# Side-chain edits to a minibinder for a Paenibacillus guanylyltransferase

A tyrosine on a helix, beside a glutamate and one turn from a proline, marks this site on the target, a probable molybdenum cofactor guanylyltransferase from Paenibacillus. Structures and outcomes here are computed, not measured: each comparison rests on how a structure predictor scores the interface.

Target sequence: MPSSLKYTGIILAGGQSSRMGQNKALLPIDDHTIIERVAKALKPTVSSLWIAGNHNADYSFLKLSEVPDIFPGQGPLSGLHTALSQISSEWYAVSACDLPFASTVLMQYLIEQTRIEGIQAVIPMQHGRIHPLYAVYHYSVLPSLQTALAHNQLRVRDWLDQQQVKYVEIESLYDPNVKEVSSFQSISEYSLYNMNDPQSYEHVLHLLEQYPSLV

Starting binder, 72 residues: MTEYQKEPIEGFLKLSKEDQKKVLEALERWGKRAKNPNNLFKIFQLYYRGVANKEIYEKYSSTDDYFQDKYI

Folding the sequences together gives this model.
């Protein structure tokens, strides 16, 4: 395992959902909120853990350091910029705050891929979708990120094309027939599932009823 | 009352009776998970936003599909 002393964890608390009044990170699932589950998943993988881009939510119960949402913009590139510009680190292990089944093992695997020389980002994929807000970034991506935002570039794939990226197809890392394993201790088809609307909230609750081990 | 809290309540009151009923039925079904009034309000906000943003669901099957199309 790479040393955790070089990896700073970031929970992105801002973005378009939060600004639209859809702060789902504090919705209860079972005995915990989603952001509590994200924090629990990331803490073992990093030397420190921060909340970036918080806008009027009370996360004091997590007892984590925060950086404010002081940079204007929308979308995932703006959220990344908020974190990487204010927090000094060589590597950033980044998660959105709306991943109820965030996986410690998946993040550990992503961090291990940073040992590939010259890599600037490790981005998981599932079913043809990239997940840039559960990913690992090197600080060297910051200059091009600033340039992209200055040109009002909103598309993540266009920006990632300028970086040295390792993509990870997570389907090869789990058995789709195994459902009853803790989300923290395994990689599953749900590890990258976002909960951000009533349909996904009800789906998460149904999954927890059907597969209690995902709690 | 903060602007964040005030806006969803005012928006809810402007919904049709049918849409208001959908929000209240969701609160009845899932509100038991709330351990305090702030958590109950967050469930209310989730369902109000789902109704208020139904245009997204007319074009996309989920909010995540909308996000992927717009930003990824």
């Amino acid at each position: 395992m790479p040393s955790s002393l070089k990896y700073t964890g970031i929970i992105l608390a801002g973005g378009q959902s939060s600004r639209m009044g859809q702060n789902k990170a504090l919705l209860p699932i079972d005995d915990h909120t989603i952001i509590e589950r994200v924090a629990k998943a990331l803490k073992p993988t990093v030397s420190s853990l921060w909340i970036a881009g918080n806008h009027n939510a009370d996360y004091s119960f997590l007892k984590l350091s925060e950086v404010p949402d002081i940079f204007p913009g929308q979308g995932p590139l703006s959220g990344l910029h908020t974190a990487l510009s204010q927090i000094s680190s060589e590597w950033y292990a980044v998660s959105a705050c709306d991943l109820p089944f965030a996986s410690t093992v998946l993040m550990q695997y992503l961090i291990e891929q940073t040992r590939i020389e010259g890599i600037q980002a490790v981005i998981p994929m599932q079913h043809g979708r990239i997940h840039p807000l559960y990913a690992v970034y090197h600080y060297s991506v910051l200059p091009s990120l600033q340039t992209a935002l200055a040109h009002n570039q909103l598309r993540v794939r266009d920006w990632l094309d300028q970086q040295q990226v390792k993509y990870v197809e997570i389907e090869s890392l789990y058995d789709p027939n195994v459902k009853e394993v803790s989300s923290f201790q395994s990689i599953s088809e749900y590890s990258l599932y976002n909960m951000n609307d009533p349909q996904s909230y009800e789906h998460v609750l149904h999954l927890l009823e059907q597969y209690p081990s995902l709690v | 009352m903060t602007e964040y809290q005030k806006e969803p309540i005012e928006g809810f009151l402007k919904l049709s009776k049918e849409d208001q009923k959908k929000v209240l039925e969701a609160l009845e079904r899932w509100g038991k998970r709330a351990k305090n009034p702030n958590n109950l309000f967050k469930i209310f906000q989730l369902y109000y936003r789902g109704v208020a943003n139904k245009e997204i669901y007319e074009k996309y099957s989920s909010t995540d599909d909308y996000f992927q199309d717009k930003y990824i």

Each round edits the parent, the best binder so far.

## Round 1: tyrosine in place of Thr63

Thr63 sits in binder helix 4, its contacts unknown because the starting design cannot be placed reliably. Tyrosine is predicted to bind far better and enters the parent. It rests against target Met20, Asn196 and Asp197, and its backbone hydrogen-bonds to Asp197. The ring probably covers surface that threonine cannot reach.

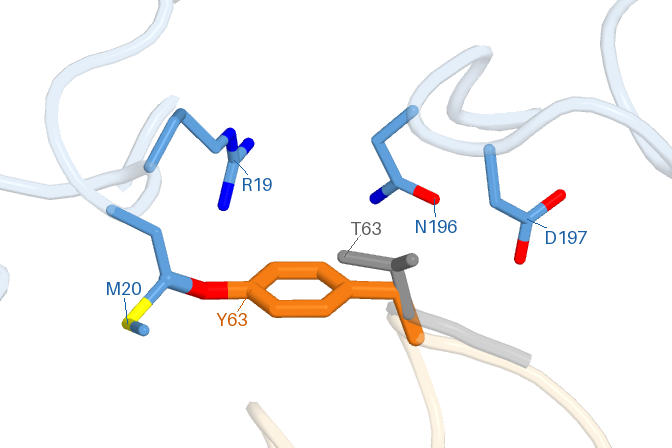
Tyrosine (orange) in place of Thr63 (gray), with target Arg19, Met20, Asn196 and Asp197 (blue). In every panel, a dashed line is a polar contact in that particular model; the discussion ignores those that don't recur across predictions.

## Round 2: aspartate in place of Arg49

Arg49, in binder helix 3, touches target Gln22. Aspartate scores above it and is kept. The Gln22 contact persists, and binder Leu46 now meets target Lys24. A negative charge may suit that lysine's surroundings better than a positive one.

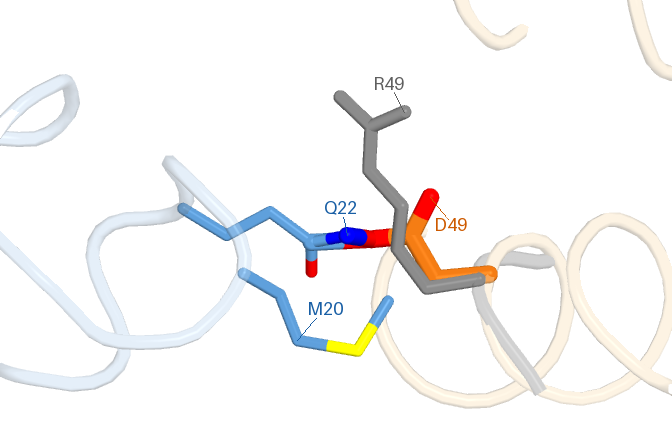
Aspartate in place of Arg49, with target Met20 and Gln22.

## Round 3: tryptophan in place of Tyr63

Tyr63 now contacts target Arg19, Met20, Asn196 and Asp197, and hydrogen-bonds to the Met20 backbone. Tryptophan scores about level, so tyrosine stays. It touches the same residues without the Met20 bond, suggesting that aromatic packing matters more than the hydroxyl.

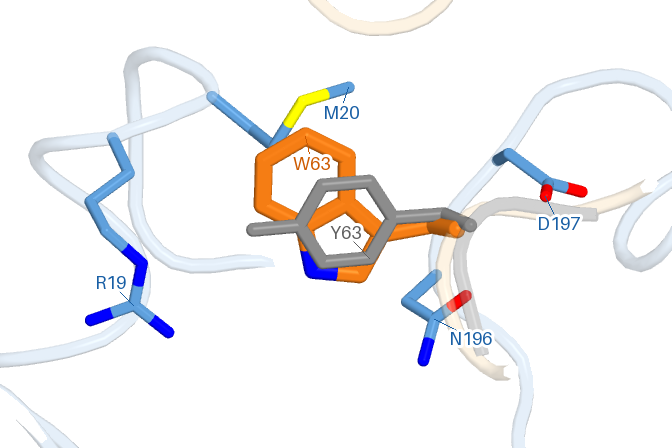
Tryptophan in place of Tyr63, with target Met20, Asn196 and Asp197.

## Round 4: tryptophan in place of Ile72

The binder's last residue lies against target Ile130, Pro132 and Val156, pairing backbones with Arg157. The edit is expected to hurt and is dropped. Tryptophan reaches target Pro76 and Leu133 but leaves Ile130, whose backbone also loses a hydrogen bond from binder Gln68. Its bulk may displace the binder's tail.

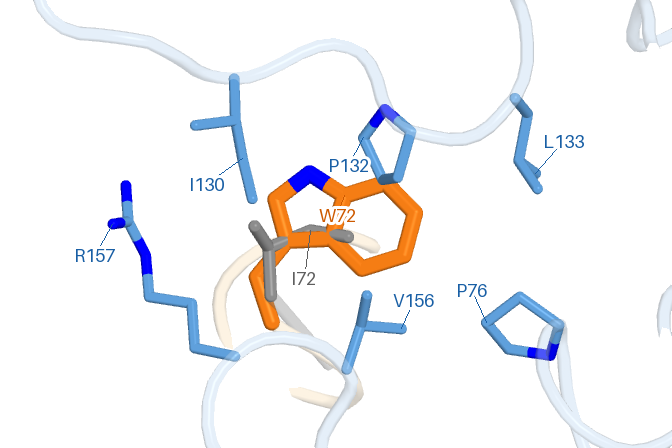
Tryptophan in place of Ile72, with target Pro76, Ile130 and Pro132.

## Round 5: lysine in place of Arg33

From binder helix 2, Arg33 touches target Leu205 and forms a salt bridge with Glu209. Lysine is predicted to be harmless, and the parent stands. Only the Leu205 contact survives, so the bridge seems to contribute little.

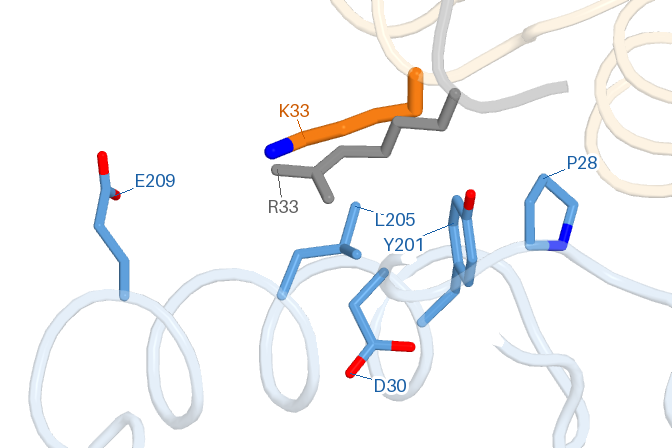
Lysine in place of Arg33, with target Leu205 and Glu209.

## Round 6: tyrosine in place of Trp30

Trp30, also in helix 2, leans on target Glu202 and Leu205 and hydrogen-bonds to the glutamate. Tyrosine is superior by the score and carries forward. It retains those contacts and adds target Tyr201, while the binder's Lys70 backbone gains a hydrogen bond to target Arg155. The smaller ring may fit this target helix more closely.

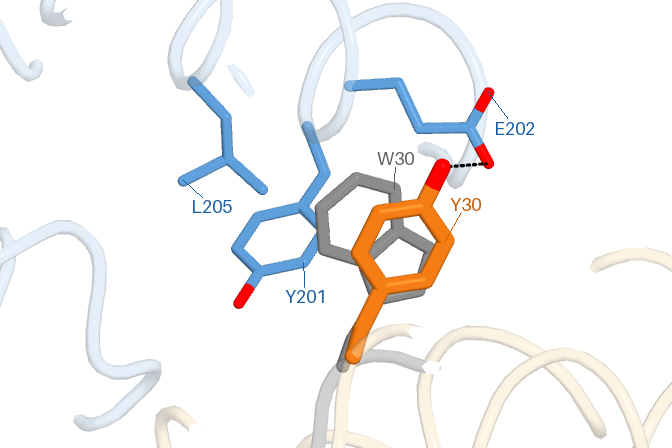
Tyrosine in place of Trp30, with target Tyr201, Glu202 and Leu205.

## Round 7: leucine in place of Tyr47

Tyr47, in binder helix 3, covers target Pro198 and Tyr201 and hydrogen-bonds to Glu202. Leucine scores far below the parent and is discarded. It touches only Pro198, and binder Lys70 loses its bond to target Arg155. Either the missing ring or the missing hydroxyl could be responsible.

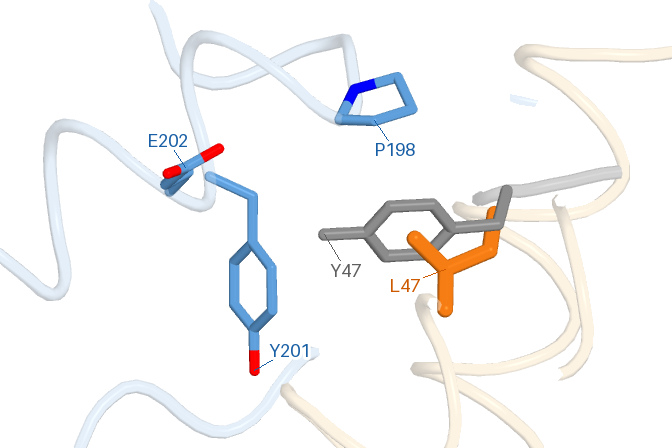
Leucine in place of Tyr47, with target Pro198, Tyr201 and Glu202.

## Round 8: glutamate in place of Tyr71

At the end of binder helix 4, Tyr71 lies over target Gly75 and Pro76 and pairs backbones with Val156. Glutamate is predicted to bind far worse, so tyrosine remains. The variant's placement is too uncertain to read contacts from, but a carboxylate is plausibly a poor substitute for a ring against glycine and proline.

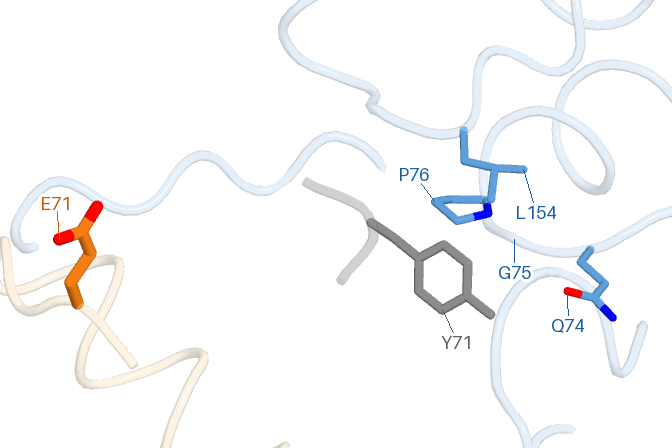
Glutamate in place of Tyr71, overlaid on the parent's pose, with target Gly75 and Pro76.

## Round 9: valine in place of Asp49

In this parent, Asp49 touches target Met20. Valine is inferior by the score and is set aside. It still meets Met20, though the bond from binder Lys70 to target Arg155 disappears. With arginine also trailing aspartate, a preference for negative charge looks plausible.

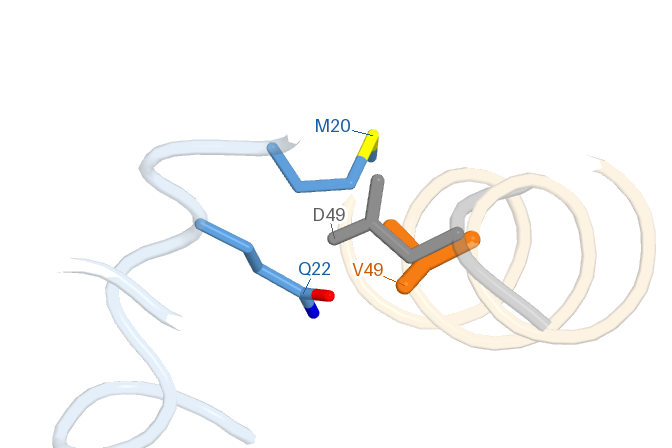
Valine in place of Asp49, with target Met20 and Gln22.

## Round 10: histidine in place of Lys42

Lys42, in binder helix 3, rests on target Leu26. The score hardly moves, and the parent is retained. Histidine reaches both Leu26 and Leu27, but the extra contact apparently offers no net benefit.

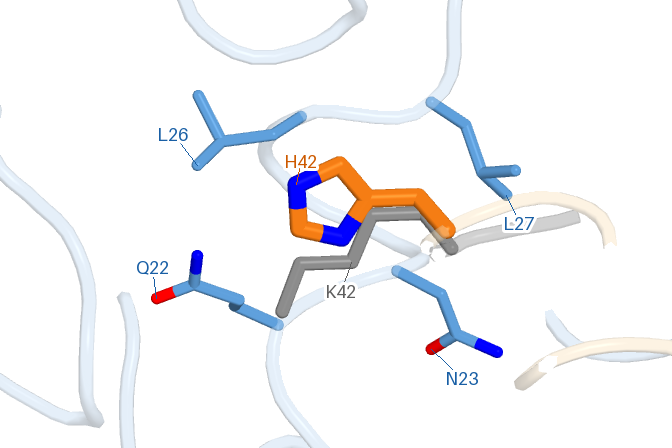
Histidine in place of Lys42, with target Leu26 and Leu27.

## Round 11: alanine in place of Lys42

The same lysine against target Leu26 is shortened to a methyl group. This is expected to help, and alanine joins the parent. It touches Leu26 and Leu27, while binder Tyr4, Arg33 and Lys35 gain contacts with target Asn23, Pro28 and the Asp31 backbone, respectively. Since histidine also reaches Leu27, the likelier advantage is small size, letting the binder settle closer.

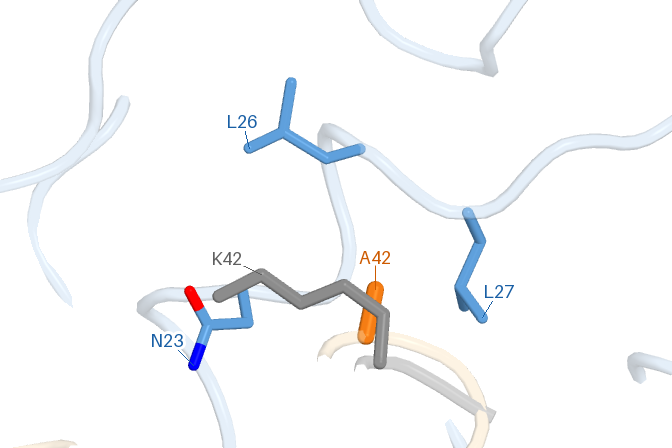
Alanine in place of Lys42, with target Asn23, Leu26 and Leu27.

## Round 12: tyrosine in place of Gln68

Gln68, in binder helix 4, contacts target Arg129 and hydrogen-bonds to the Ile130 backbone. Tyrosine scores alongside the parent and is not adopted. It preserves both interactions, packs against Ile130 and bonds to target Arg157, while binder Tyr4 leaves target Asn23. Gains and losses may cancel.

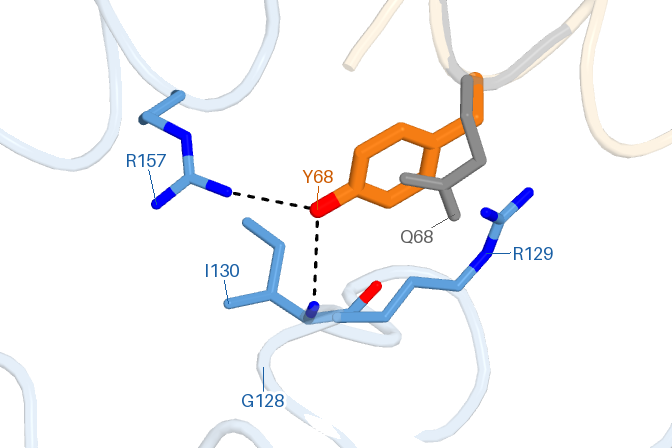
Tyrosine in place of Gln68, with target Arg129, Ile130 and Arg157.

## Round 13: glutamate in place of Asn39

Asn39, in binder helix 3, hydrogen-bonds to the target's Leu26 backbone and touches Pro28. Predicted binding is essentially unchanged, so asparagine stays. Glutamate meets target Pro28 and Thr33 but approaches the like-charged Glu36, and binder Lys35 loses its salt bridge to target Asp31. The contacts do not explain why this is tolerated.

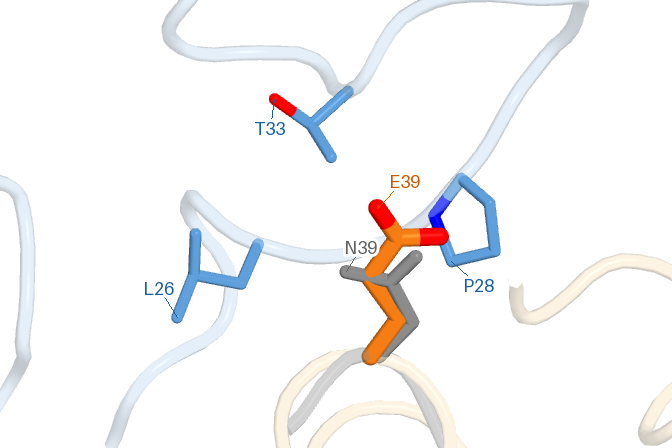
Glutamate in place of Asn39, with target Leu26, Pro28 and Thr33.

## Round 14: phenylalanine in place of Tyr47

This edit removes the hydroxyl that bonds to target Glu202. It is predicted to be harmless, leaving the parent as it is. Phenylalanine still covers target Pro198 and Tyr201. Set beside leucine's result, this points to the ring as the important feature.

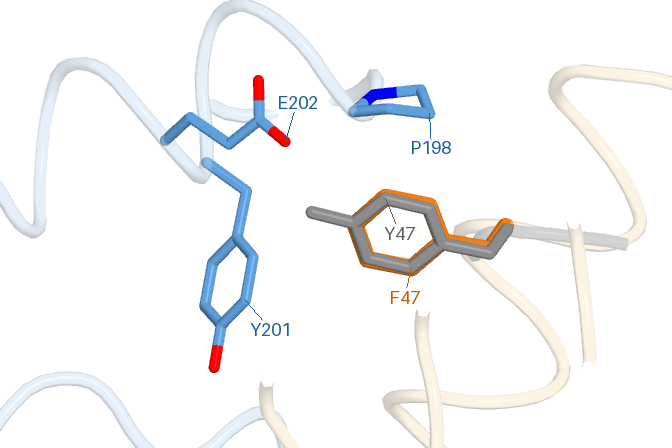
Phenylalanine in place of Tyr47, with target Pro198, Tyr201 and Glu202.

## Round 15: aspartate in place of Tyr71

A short acid replaces the ring over target Gly75 and Pro76. It scores below the parent and is rejected. Aspartate touches target Arg155 and bonds to the Val156 backbone, but both it and binder Phe67 lose contact with Pro76. Both acids probably suffer from leaving this patch uncovered.

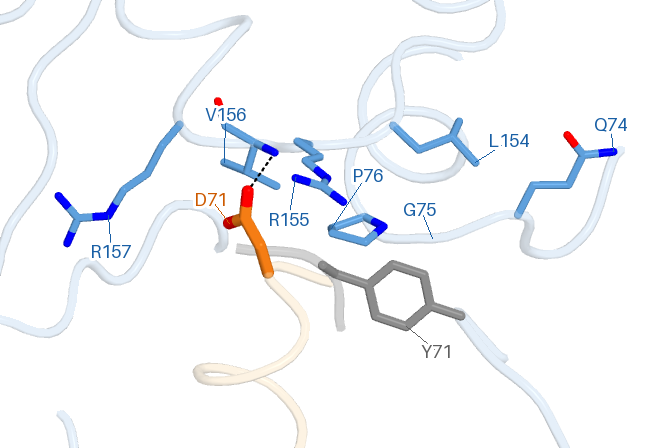
Aspartate in place of Tyr71, with target Pro76, Arg155 and Val156.

## Round 16: methionine in place of Leu46

Leu46, in binder helix 3, nestles among target Leu27, Asp197, Pro198 and Tyr201. Methionine is equivalent by the score, and leucine stays. It trades Tyr201 for target Lys24 and Asn196, suggesting room for either nonpolar shape.

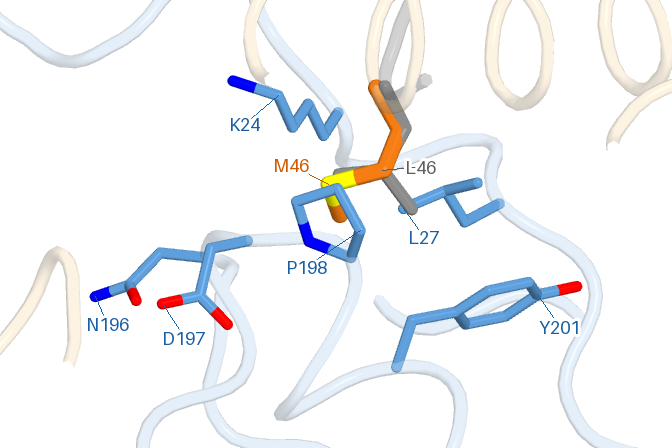
Methionine in place of Leu46, with target Lys24, Leu27, Pro198 and Tyr201.

## Round 17: glutamine in place of Asn38

Asn38, early in binder helix 3, only grazes target Leu26 and Asp58. Glutamine is expected neither to help nor to hurt and is not kept. It packs against both and hydrogen-bonds to the Asp58 backbone, gains perhaps offset by restraining a longer side chain.

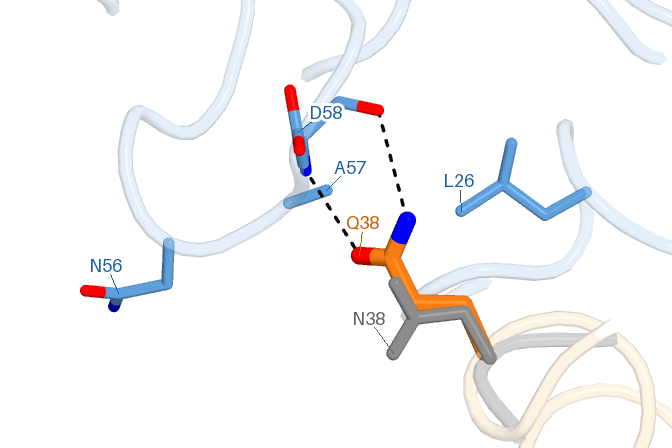
Glutamine in place of Asn38, with target Leu26 and Asp58.

## Round 18: glutamate in place of Asp49

Asp49 now just brushes target Met20. Glutamate scores about the same, and aspartate remains. The longer acid forms a salt bridge with target Lys24, so the charge itself seems to count more than a particular pairing.

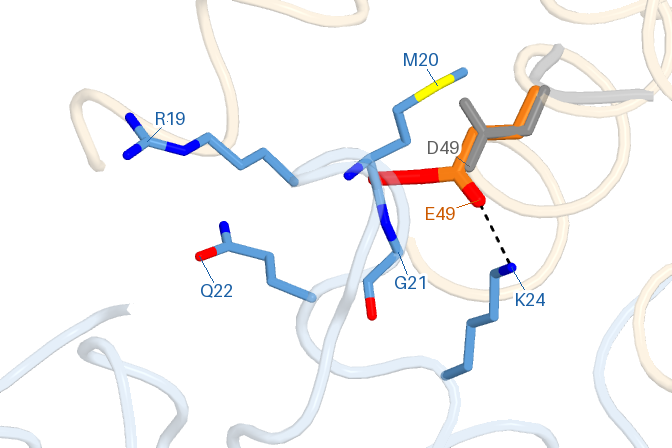
Glutamate in place of Asp49, with target Met20 and Lys24.

## What this target wants

The best design, predicted to bind far better than the start, carries Tyr30, Ala42, Asp49 and Tyr63.

Final sequence: MTEYQKEPIEGFLKLSKEDQKKVLEALERYGKRAKNPNNLFAIFQLYYDGVANKEIYEKYSSYDDYFQDKYI

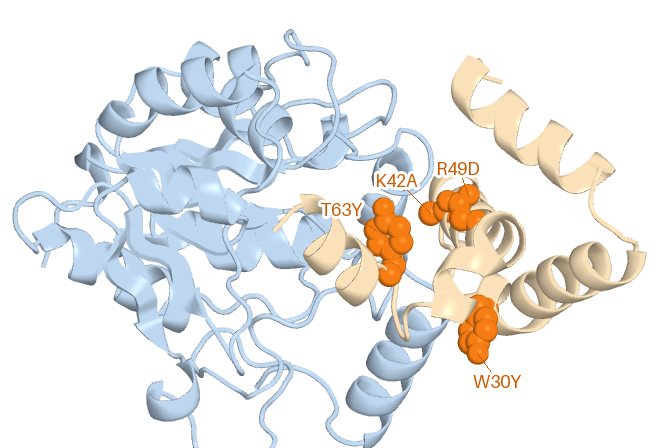
The final complex, target pale blue and binder pale orange, with side chains that differ from the start as orange spheres.

The predictions favor aromatic rings across the binder's face: tyrosine or tryptophan at 63 against target Asn196 and Asp197, tyrosine or phenylalanine at 47 over Pro198 and Tyr201, tyrosine at 30 beside Tyr201 and Glu202, and tyrosine at 71 on Gly75 and Pro76. Around these, they favor a small residue at binder position 42, an acid at 49, leucine or methionine at 46, and isoleucine at 72.

They disfavor threonine at 63, leucine at 47, acids at 71, tryptophan at 30 or 72, and arginine or valine at 49. Extra hydrogen bonds from positions 38 and 68 bring no predicted gain.